# Nanobody design against a FeoA-like domain

The target is a ferrous iron transporter FeoA-like domain-containing protein from Bacillota, and the sequence used here may be a single domain of it. The site spans a helix bearing R26, A29 and L30, a strand surface around F58 with R54 at its edge, and the stretch from G61 to I64.

Target sequence: MSLSEIQIGQEATVRKIDLNLQTMHRLRALGMLEGTKVKVIQKKKNGTLVINLRGTRFALGKQISQNIEVSV

Starting nanobody (VHH): QVQLAETGGGLVQPGGARTLSCAASESVSSFLVMGWYRQAPGKPRELVAEINIFGDTNYGDSLKGRFTISRDNAANTVNLQMNNLAPEDTALYYCNAALLRDDEILDYWGQGTQVTVSS

Here is the predicted structure of the unmutated complex.
Amino acid sequence: MSLSEIQIGQEATVRKIDLNLQTMHRLRALGMLEGTKVKVIQKKKNGTLVINLRGTRFALGKQISQNIEVSV
Amino acid sequence: QVQLAETGGGLVQPGGARTLSCAASESVSSFLVMGWYRQAPGKPRELVAEINIFGDTNYGDSLKGRFTISRDNAANTVNLQMNNLAPEDTALYYCNAALLRDDEILDYWGQGTQVTVSS
Repeated sequence: MSLSEIQIGQEATVRKIDLNLQTMHRLRALGMLEGTKVKVIQKKKNGTLVINLRGTRFALGKQISQNIEVSV
Repeated sequence: QVQLAETGGGLVQPGGARTLSCAASESVSSFLVMGWYRQAPGKPRELVAEINIFGDTNYGDSLKGRFTISRDNAANTVNLQMNNLAPEDTALYYCNAALLRDDEILDYWGQGTQVTVSS
């Protein structure tokens, strides 16, 4: 399932990032690797997802969050 | 627009040391990743070192233990300490920073600073 489908307040585990190589490299450099846990904090009307990764909040647009495969 | 300015390049003797600094127009602690790349003539640009927003570092394979990246929040710089320099380290060194804006990861590059190790 994609990160964009995770409910507010739920934690998910990253399984695969299915984005262009440059974006994938940057997310991996941030520490978003297979097995990394992220928590969905907020979903905005425009599809933007606010996540918590290692105690820091990031806003991910729909195009990014839809292409991050996760498990719960 | 984010601006990056490198300083510290120049001519250095083999075995010498040099510190490169990259100043940014925004807080260096706000970037997802900042780092240093280098390019020698006729070669592809290669990663030298990077530091992410959490302070984790990653280095290029050929640089083992000779180079150190750090972030100085007070000076608002990201620094590359280079030790035991050799002629193969001669290259144009670029500062890079990545910022997350909406659905994009935006990359910014400095103009580069030349490091030349004389034989």

Residues are numbered sequentially along each chain, without an antibody numbering scheme. All structures and binding effects described here are predicted by computation, not measured. Each round mutates the parent sequence, meaning the best design so far, and is compared with it.

## The helix face and the flanking loops

Round 1 makes V33M in CDR1, which is predicted to be harmless, with no real gain either. Methionine rests against target A29 just as valine does. Elsewhere, binder E50 gains a salt bridge to target R26, while binder I105 loses touch with target L27. The position appears to have room for a longer nonpolar side chain, but the parent sequence keeps valine.

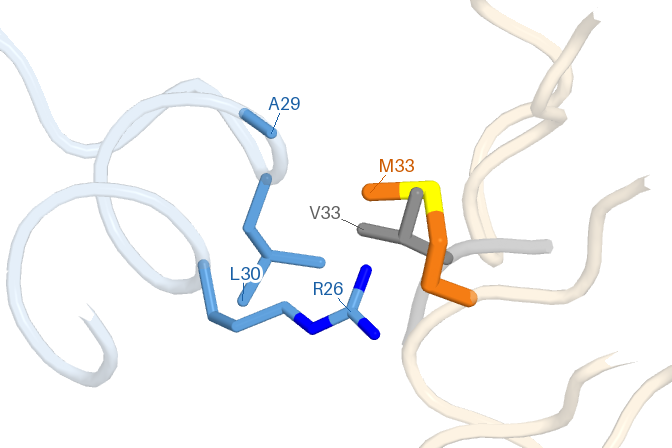
V33M near target R26, A29 and L30, with the old side chain in gray, the new one in orange and target residues in blue. Dashes in these pictures mark polar contacts in a single prediction; the discussion ignores those that don't recur across predictions.

Round 2 combines I105F and D107K in CDR3, and predicted affinity decreases sharply. In the parent sequence, I105 lies against T23, R26 and L27 of the target helix, while D107 hydrogen-bonds to target Q22 and forms a salt bridge with R26. The variant cannot be placed on the target with confidence. Lysine would put a positive charge beside an arginine, and phenylalanine may crowd the helix, but the two effects cannot be separated.

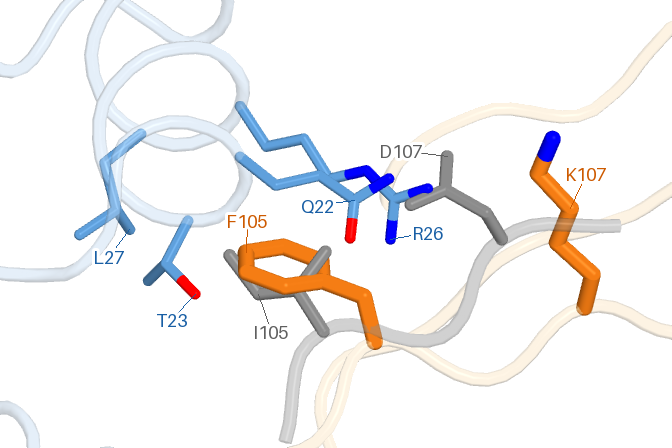
I105F and D107K with target Q22, T23, R26 and L27.

In round 3, D56N in CDR2 and L100G in CDR3 are together predicted to be very harmful. Binder D56 normally pairs with target R54, and L100 only grazes target A59, L60 and I64. No reliable complex emerges. Asparagine lacks the charge for a salt bridge and glycine may loosen the loop, so either could be responsible.

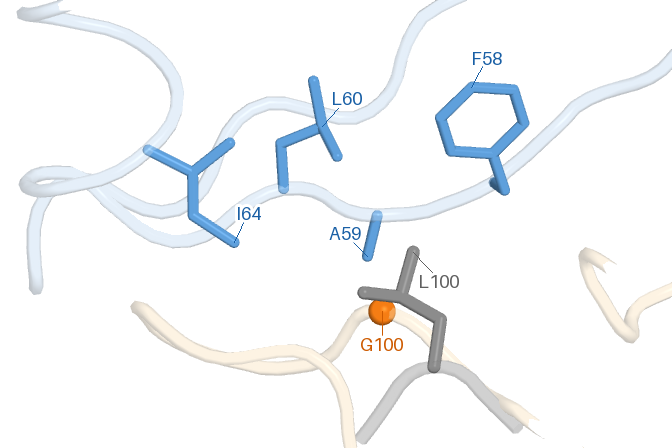
L100G beside target F58, A59, L60 and I64.

Predicted affinity also decreases steeply in round 4, with N52L in CDR2 and D103W in CDR3, and the binding mode becomes uncertain. Both original residues hydrogen-bond to the target's backbone: N52 at A29, and D103 at K62, Q63 and I64. D103 also sits against target G61 and Q63. Small polar side chains suit exposed backbone groups, and the larger, hydrophobic replacements probably cannot serve the same role.

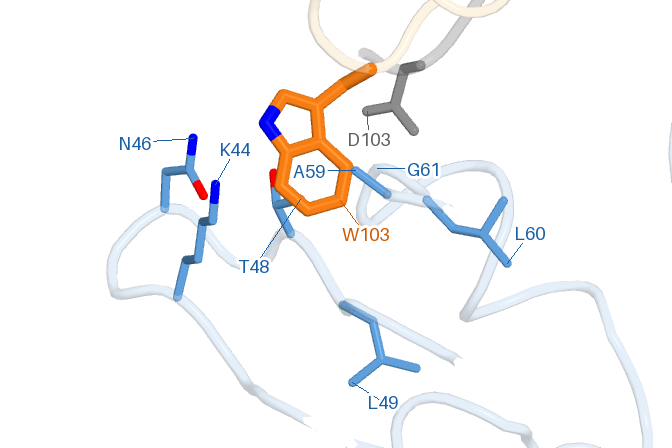
D103W laid onto the earlier design's pose, near target K44, T48, L60 and G61.

Round 5 pairs D56V with I105F, a combination predicted to be highly harmful. It yields no trustworthy pose. Valine cannot replace the charge pairing with target R54, and the aromatic ring may fit poorly where isoleucine meets target T23, R26 and L27. I105F has now appeared in two poor variants, though each carries a second mutation.

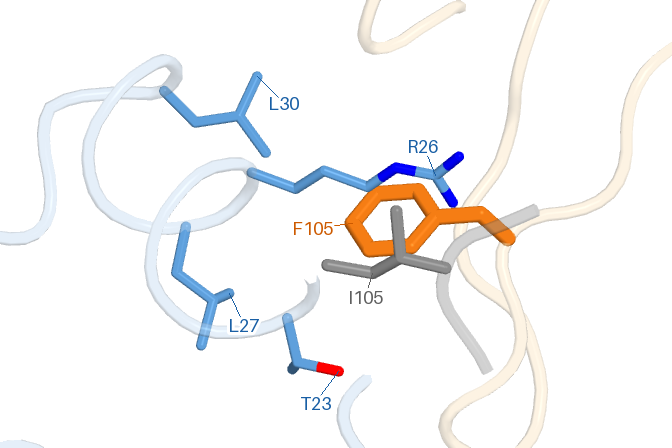
I105F against target T23, R26, L27 and L30.

Round 6 tests L100F alone, and predicted affinity decreases. Leucine only brushes target A59, L60 and I64, yet with phenylalanine the complex is no longer confidently modelled. Such light contacts do not explain the loss, although the shape of this side chain may matter to how CDR3 settles.

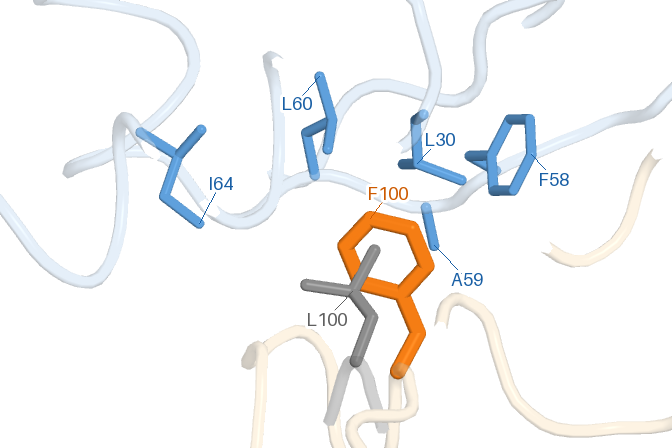
L100F among target L30, F58, A59, L60 and I64.

D107Q, in round 7, is predicted to be harmful. The aspartate engages target Q22 and R26, whereas the glutamine variant has no dependable pose. Glutamine can still form hydrogen bonds but is neutral, which suggests that the negative charge facing R26 is what counts.

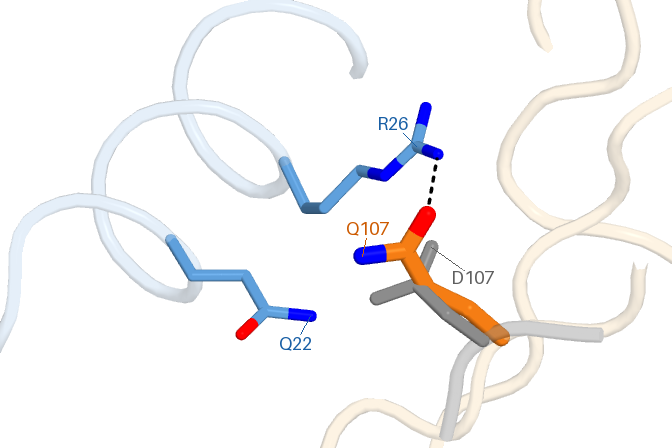
D107Q with target Q22 and R26.

Round 8 introduces V33P and brings a large decrease in predicted affinity. Valine touches target A29, while the proline variant's placement is unresolved. Since methionine is tolerated here, the likely problem is the binder's own backbone, which proline constrains and deprives of an amide hydrogen.

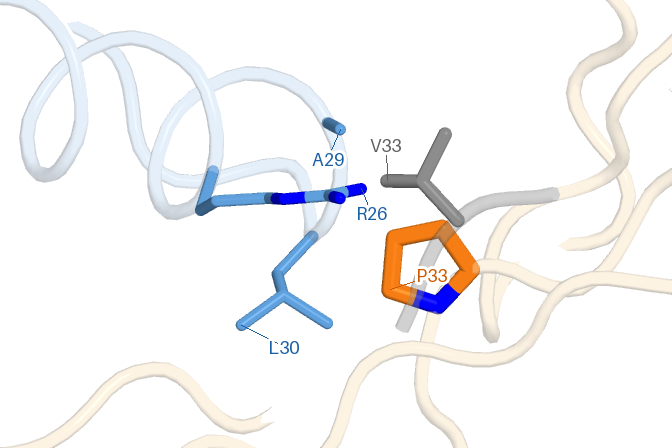
V33P near target R26, A29 and L30.

## CDR3 and its neighbours along the target strands

In round 9, D102E in CDR3 is predicted to be helpful. Aspartate contributes a backbone-to-backbone hydrogen bond with target G61. Glutamate keeps that bond and, being one carbon longer, also reaches target T48, touching it and hydrogen-bonding to it. Binder L100 now settles against target F58 and L60, while binder D103 gives up its bond to the backbone of target I64. It is unclear which of these shifts produces the gain. D102E enters the parent sequence.

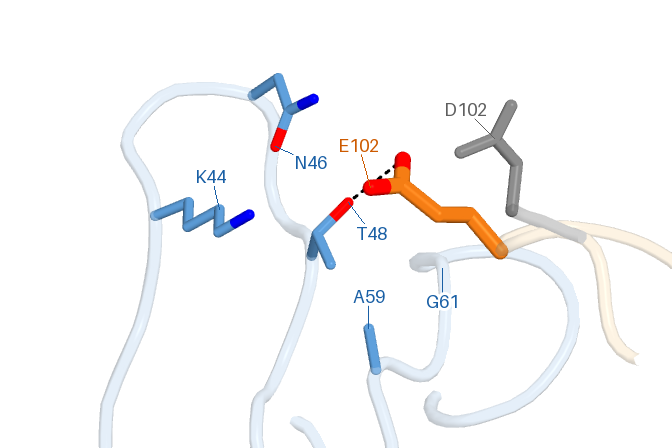
D102E with target K44, N46, T48, A59 and G61.

Round 10 combines D56G with A98I in CDR3, and predicted affinity decreases greatly. The parent's D56 is paired with target R54, and its small A98 lies against target R26. No convincing complex is obtained for the variant. Glycine removes the charge, and isoleucine may take up space the arginine needs, but neither is tested alone.

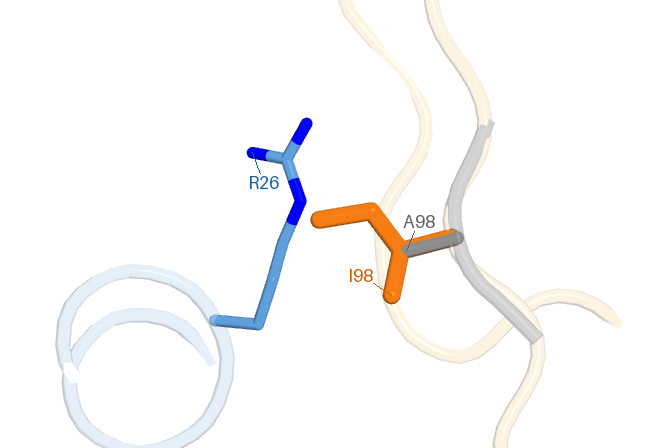
A98I laid onto the earlier design's pose, next to target R26.

L100F returns in round 11, on the parent sequence carrying E102, and is predicted to be very harmful. Leucine now nestles against target F58 and L60, and phenylalanine again leaves the pose in doubt. The poor result in both backgrounds suggests that a rigid, bulky ring does not fit here, even though the surroundings are hydrophobic.

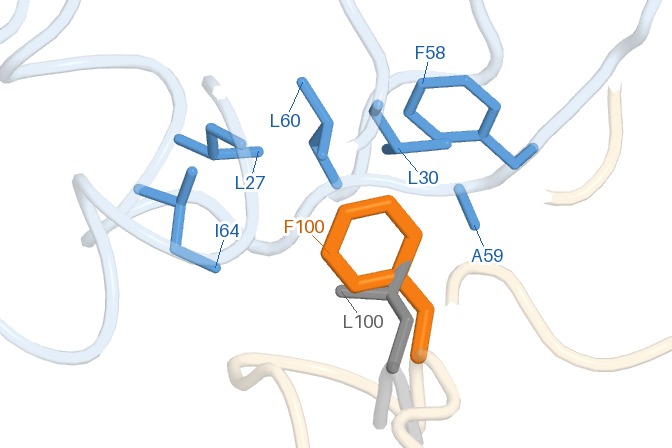
L100F among target L27, L30, F58, L60 and I64.

Round 12 makes E102G, and predicted affinity is essentially unchanged. Glycine loses the contacts with target T48 but retains the backbone bond to G61. Binder D103 recovers its bond to target I64, while binder L100 comes away from target F58 and L60, and binder I105 from target L27. The T48 contact therefore looks dispensable, and the contacts do not show why aspartate fares less well than glutamate when glycine does not. The parent sequence retains E102.

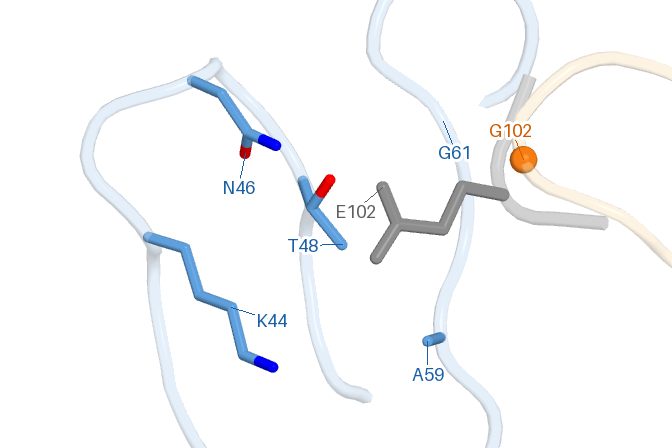
E102G with target K44, N46, T48, A59 and G61.

## Around target R26 and F58

Round 13 makes N96Q at the base of CDR3, and predicted affinity increases substantially. Asparagine hydrogen-bonds to target R26, whereas glutamine makes only marginal contact with it, so the contacts do not account for the gain. One possibility is that the longer side chain lets the arginine or the loop sit more comfortably. N96Q is carried forward.

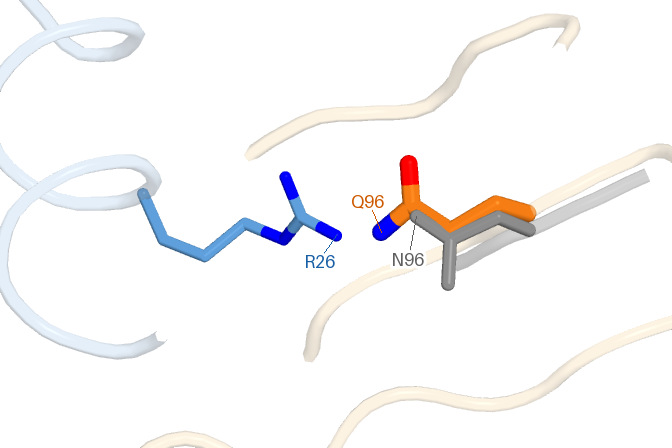
N96Q beside target R26.

In round 14, F54V in CDR2 together with L100Q is predicted to be severely harmful. Binder F54 spreads across target L30, L53, R54, T56 and F58, and binder L100 covers target F58 and L60. The variant finds no well-defined position on the target. Valine is much smaller than phenylalanine and glutamine is polar, so both plausibly weaken the hydrophobic packing, in unknown shares.

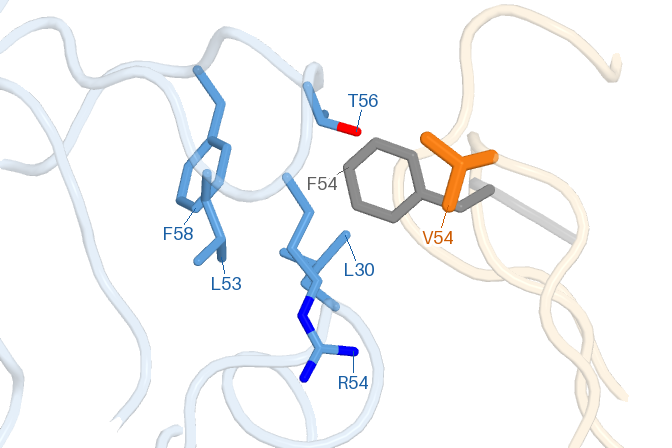
F54V facing target L30, L53, R54, T56 and F58.

Predicted affinity increases in round 15, which pairs L32I in CDR1 with I53T in CDR2. Isoleucine 32 touches target L30 and F58 as leucine does, and threonine 53 keeps the contact with F58. Elsewhere, binder E50 gains a hydrogen bond to target H25. With the direct partners unchanged, the benefit may come from a subtle adjustment of fit, and it cannot be assigned to either mutation. Both join the parent sequence.

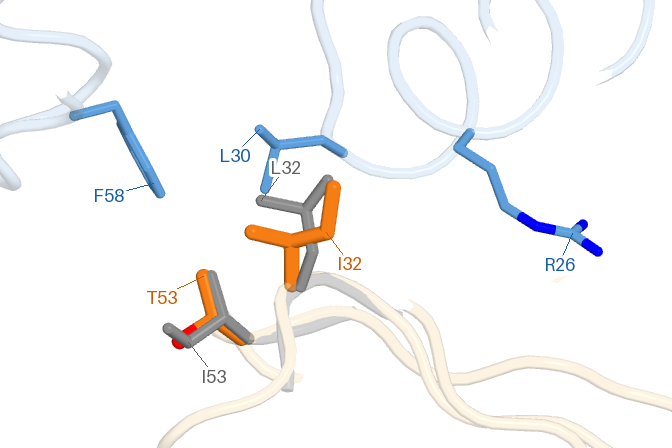
L32I and I53T with target R26, L30 and F58.

## The rim and the hydrophobic patch

Round 16 places E104W in CDR3 and is predicted to be strongly harmful. Glutamate only skims target I64, and tryptophan does no more, while binder N52 loses a hydrogen bond that the parent makes to the backbone of target L30. The contacts explain little of so large a drop. Trading a charged residue for a big aromatic one that finds nothing to pack against may be unfavorable in itself.

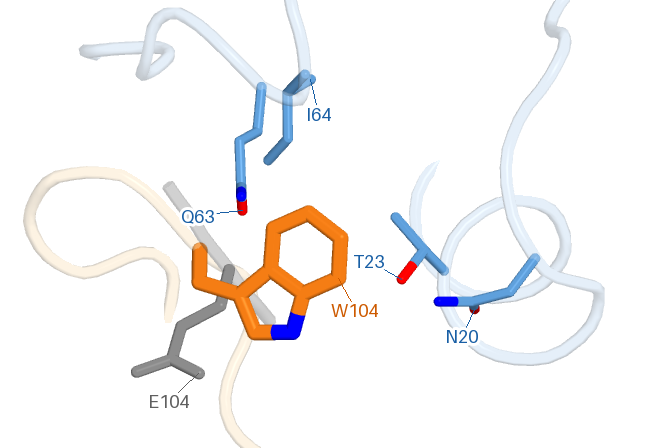
E104W near target N20, T23, Q63 and I64.

With D107Y in round 17, predicted affinity decreases markedly. Tyrosine lies against target Q22 and R26 and hydrogen-bonds to the Q22 backbone, but the aspartate's salt bridge to R26 is gone. Binder E50 switches from target H25 to a salt bridge with R26, and binder Q96 loses the packing it has by now acquired against that arginine. As with glutamine, a neutral residue seems unable to stand in for the acid, even with added contacts.

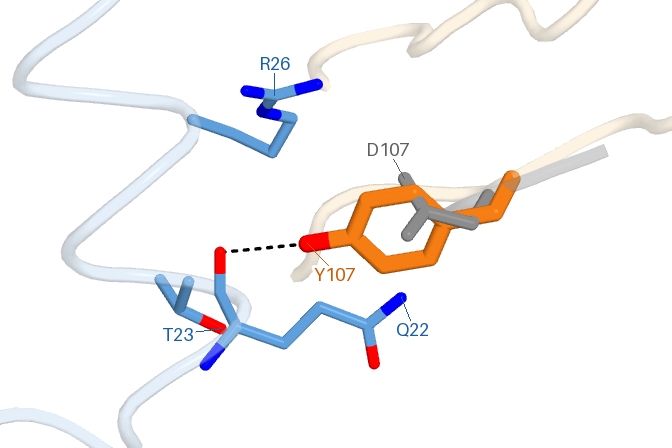
D107Y with target Q22, T23 and R26.

Round 18 combines V33P and D56S, which are predicted to be very harmful and give no credible pose. The original residues meet target A29 and R54, respectively. Serine cannot form the salt bridge, but proline is already damaging alone in round 8, so this result says little about position 56.

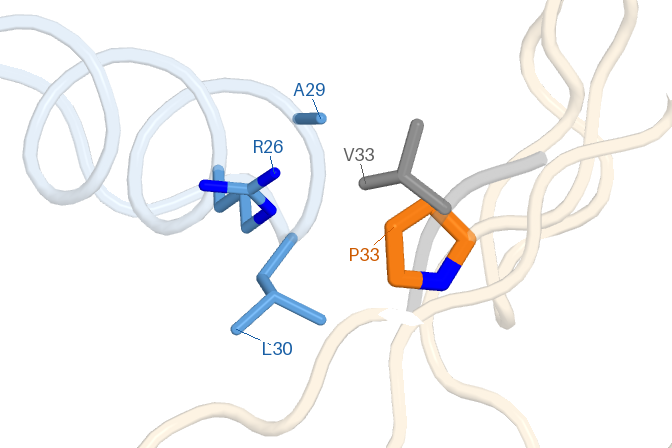
V33P beside target R26, A29 and L30.

In round 19, F54N with I105T causes a large decrease in predicted affinity, and the binding mode is again undetermined. The parent's F54 covers the target patch around L30 and F58, and its I105 lies along target T23, R26 and L27. Both replacements are smaller and more polar, so lost nonpolar packing is a reasonable explanation, at one site or both.

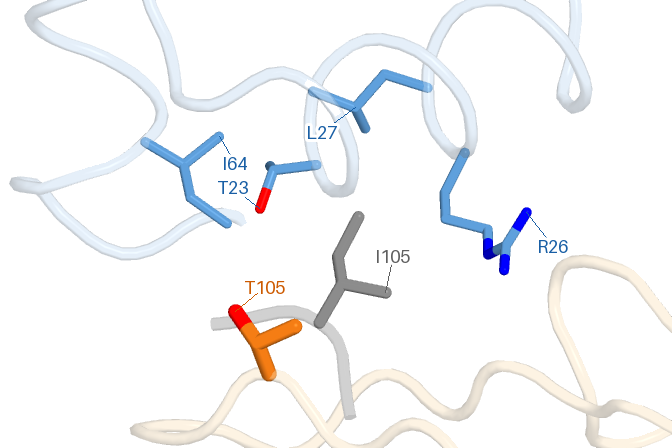
I105T laid onto the earlier design's pose, near target T23, R26, L27 and I64.

## The resulting design

The best design overall is the parent sequence from round 15, carrying L32I, I53T, N96Q and D102E. Its predicted affinity is far higher than that of the starting nanobody, and its interface is modelled with confidence.

Final sequence: QVQLAETGGGLVQPGGARTLSCAASESVSSFIVMGWYRQAPGKPRELVAEINTFGDTNYGDSLKGRFTISRDNAANTVNLQMNNLAPEDTALYYCQAALLREDEILDYWGQGTQVTVSS

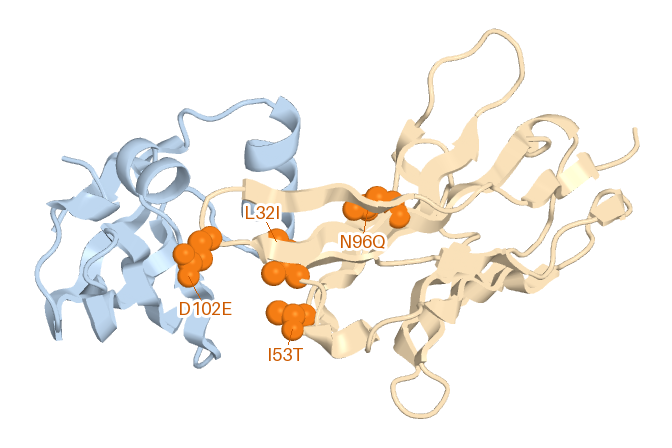
The whole final complex, with the target in pale blue, the binder in pale orange and the side chains that differ from the start as orange spheres.

## What the target wants from a binder

The predictions favor a binder that surrounds target R26. An acid at binder position 107 supplies the salt bridge, Q96, A98 and I105 lie against the arginine, and framework Y37 hydrogen-bonds to it. Glutamine is strongly preferred to asparagine at 96, and neutral replacements at 107 fare poorly. Nearby, binder E50 bonds to target H25.

On the hydrophobic patch formed by target L30, F58 and L60, the favored binder residues are an aromatic F54, aliphatic I32 and L100, and T53. Binder D56 pairs with target R54 at the edge, while N52 and D103 offer small polar side chains to the target's backbone. The case for keeping N52, F54, D56, A98, D103 and I105 rests on their modelled contacts and on double mutants only.

Two binder positions allow some choice. Position 102 bonds to target G61 through its backbone and does about equally well as glutamate or glycine, and position 33 accepts valine or methionine against target A29. The predictions argue against proline at 33, phenylalanine at 100, tryptophan at 104 and loss of the negative charge at 107.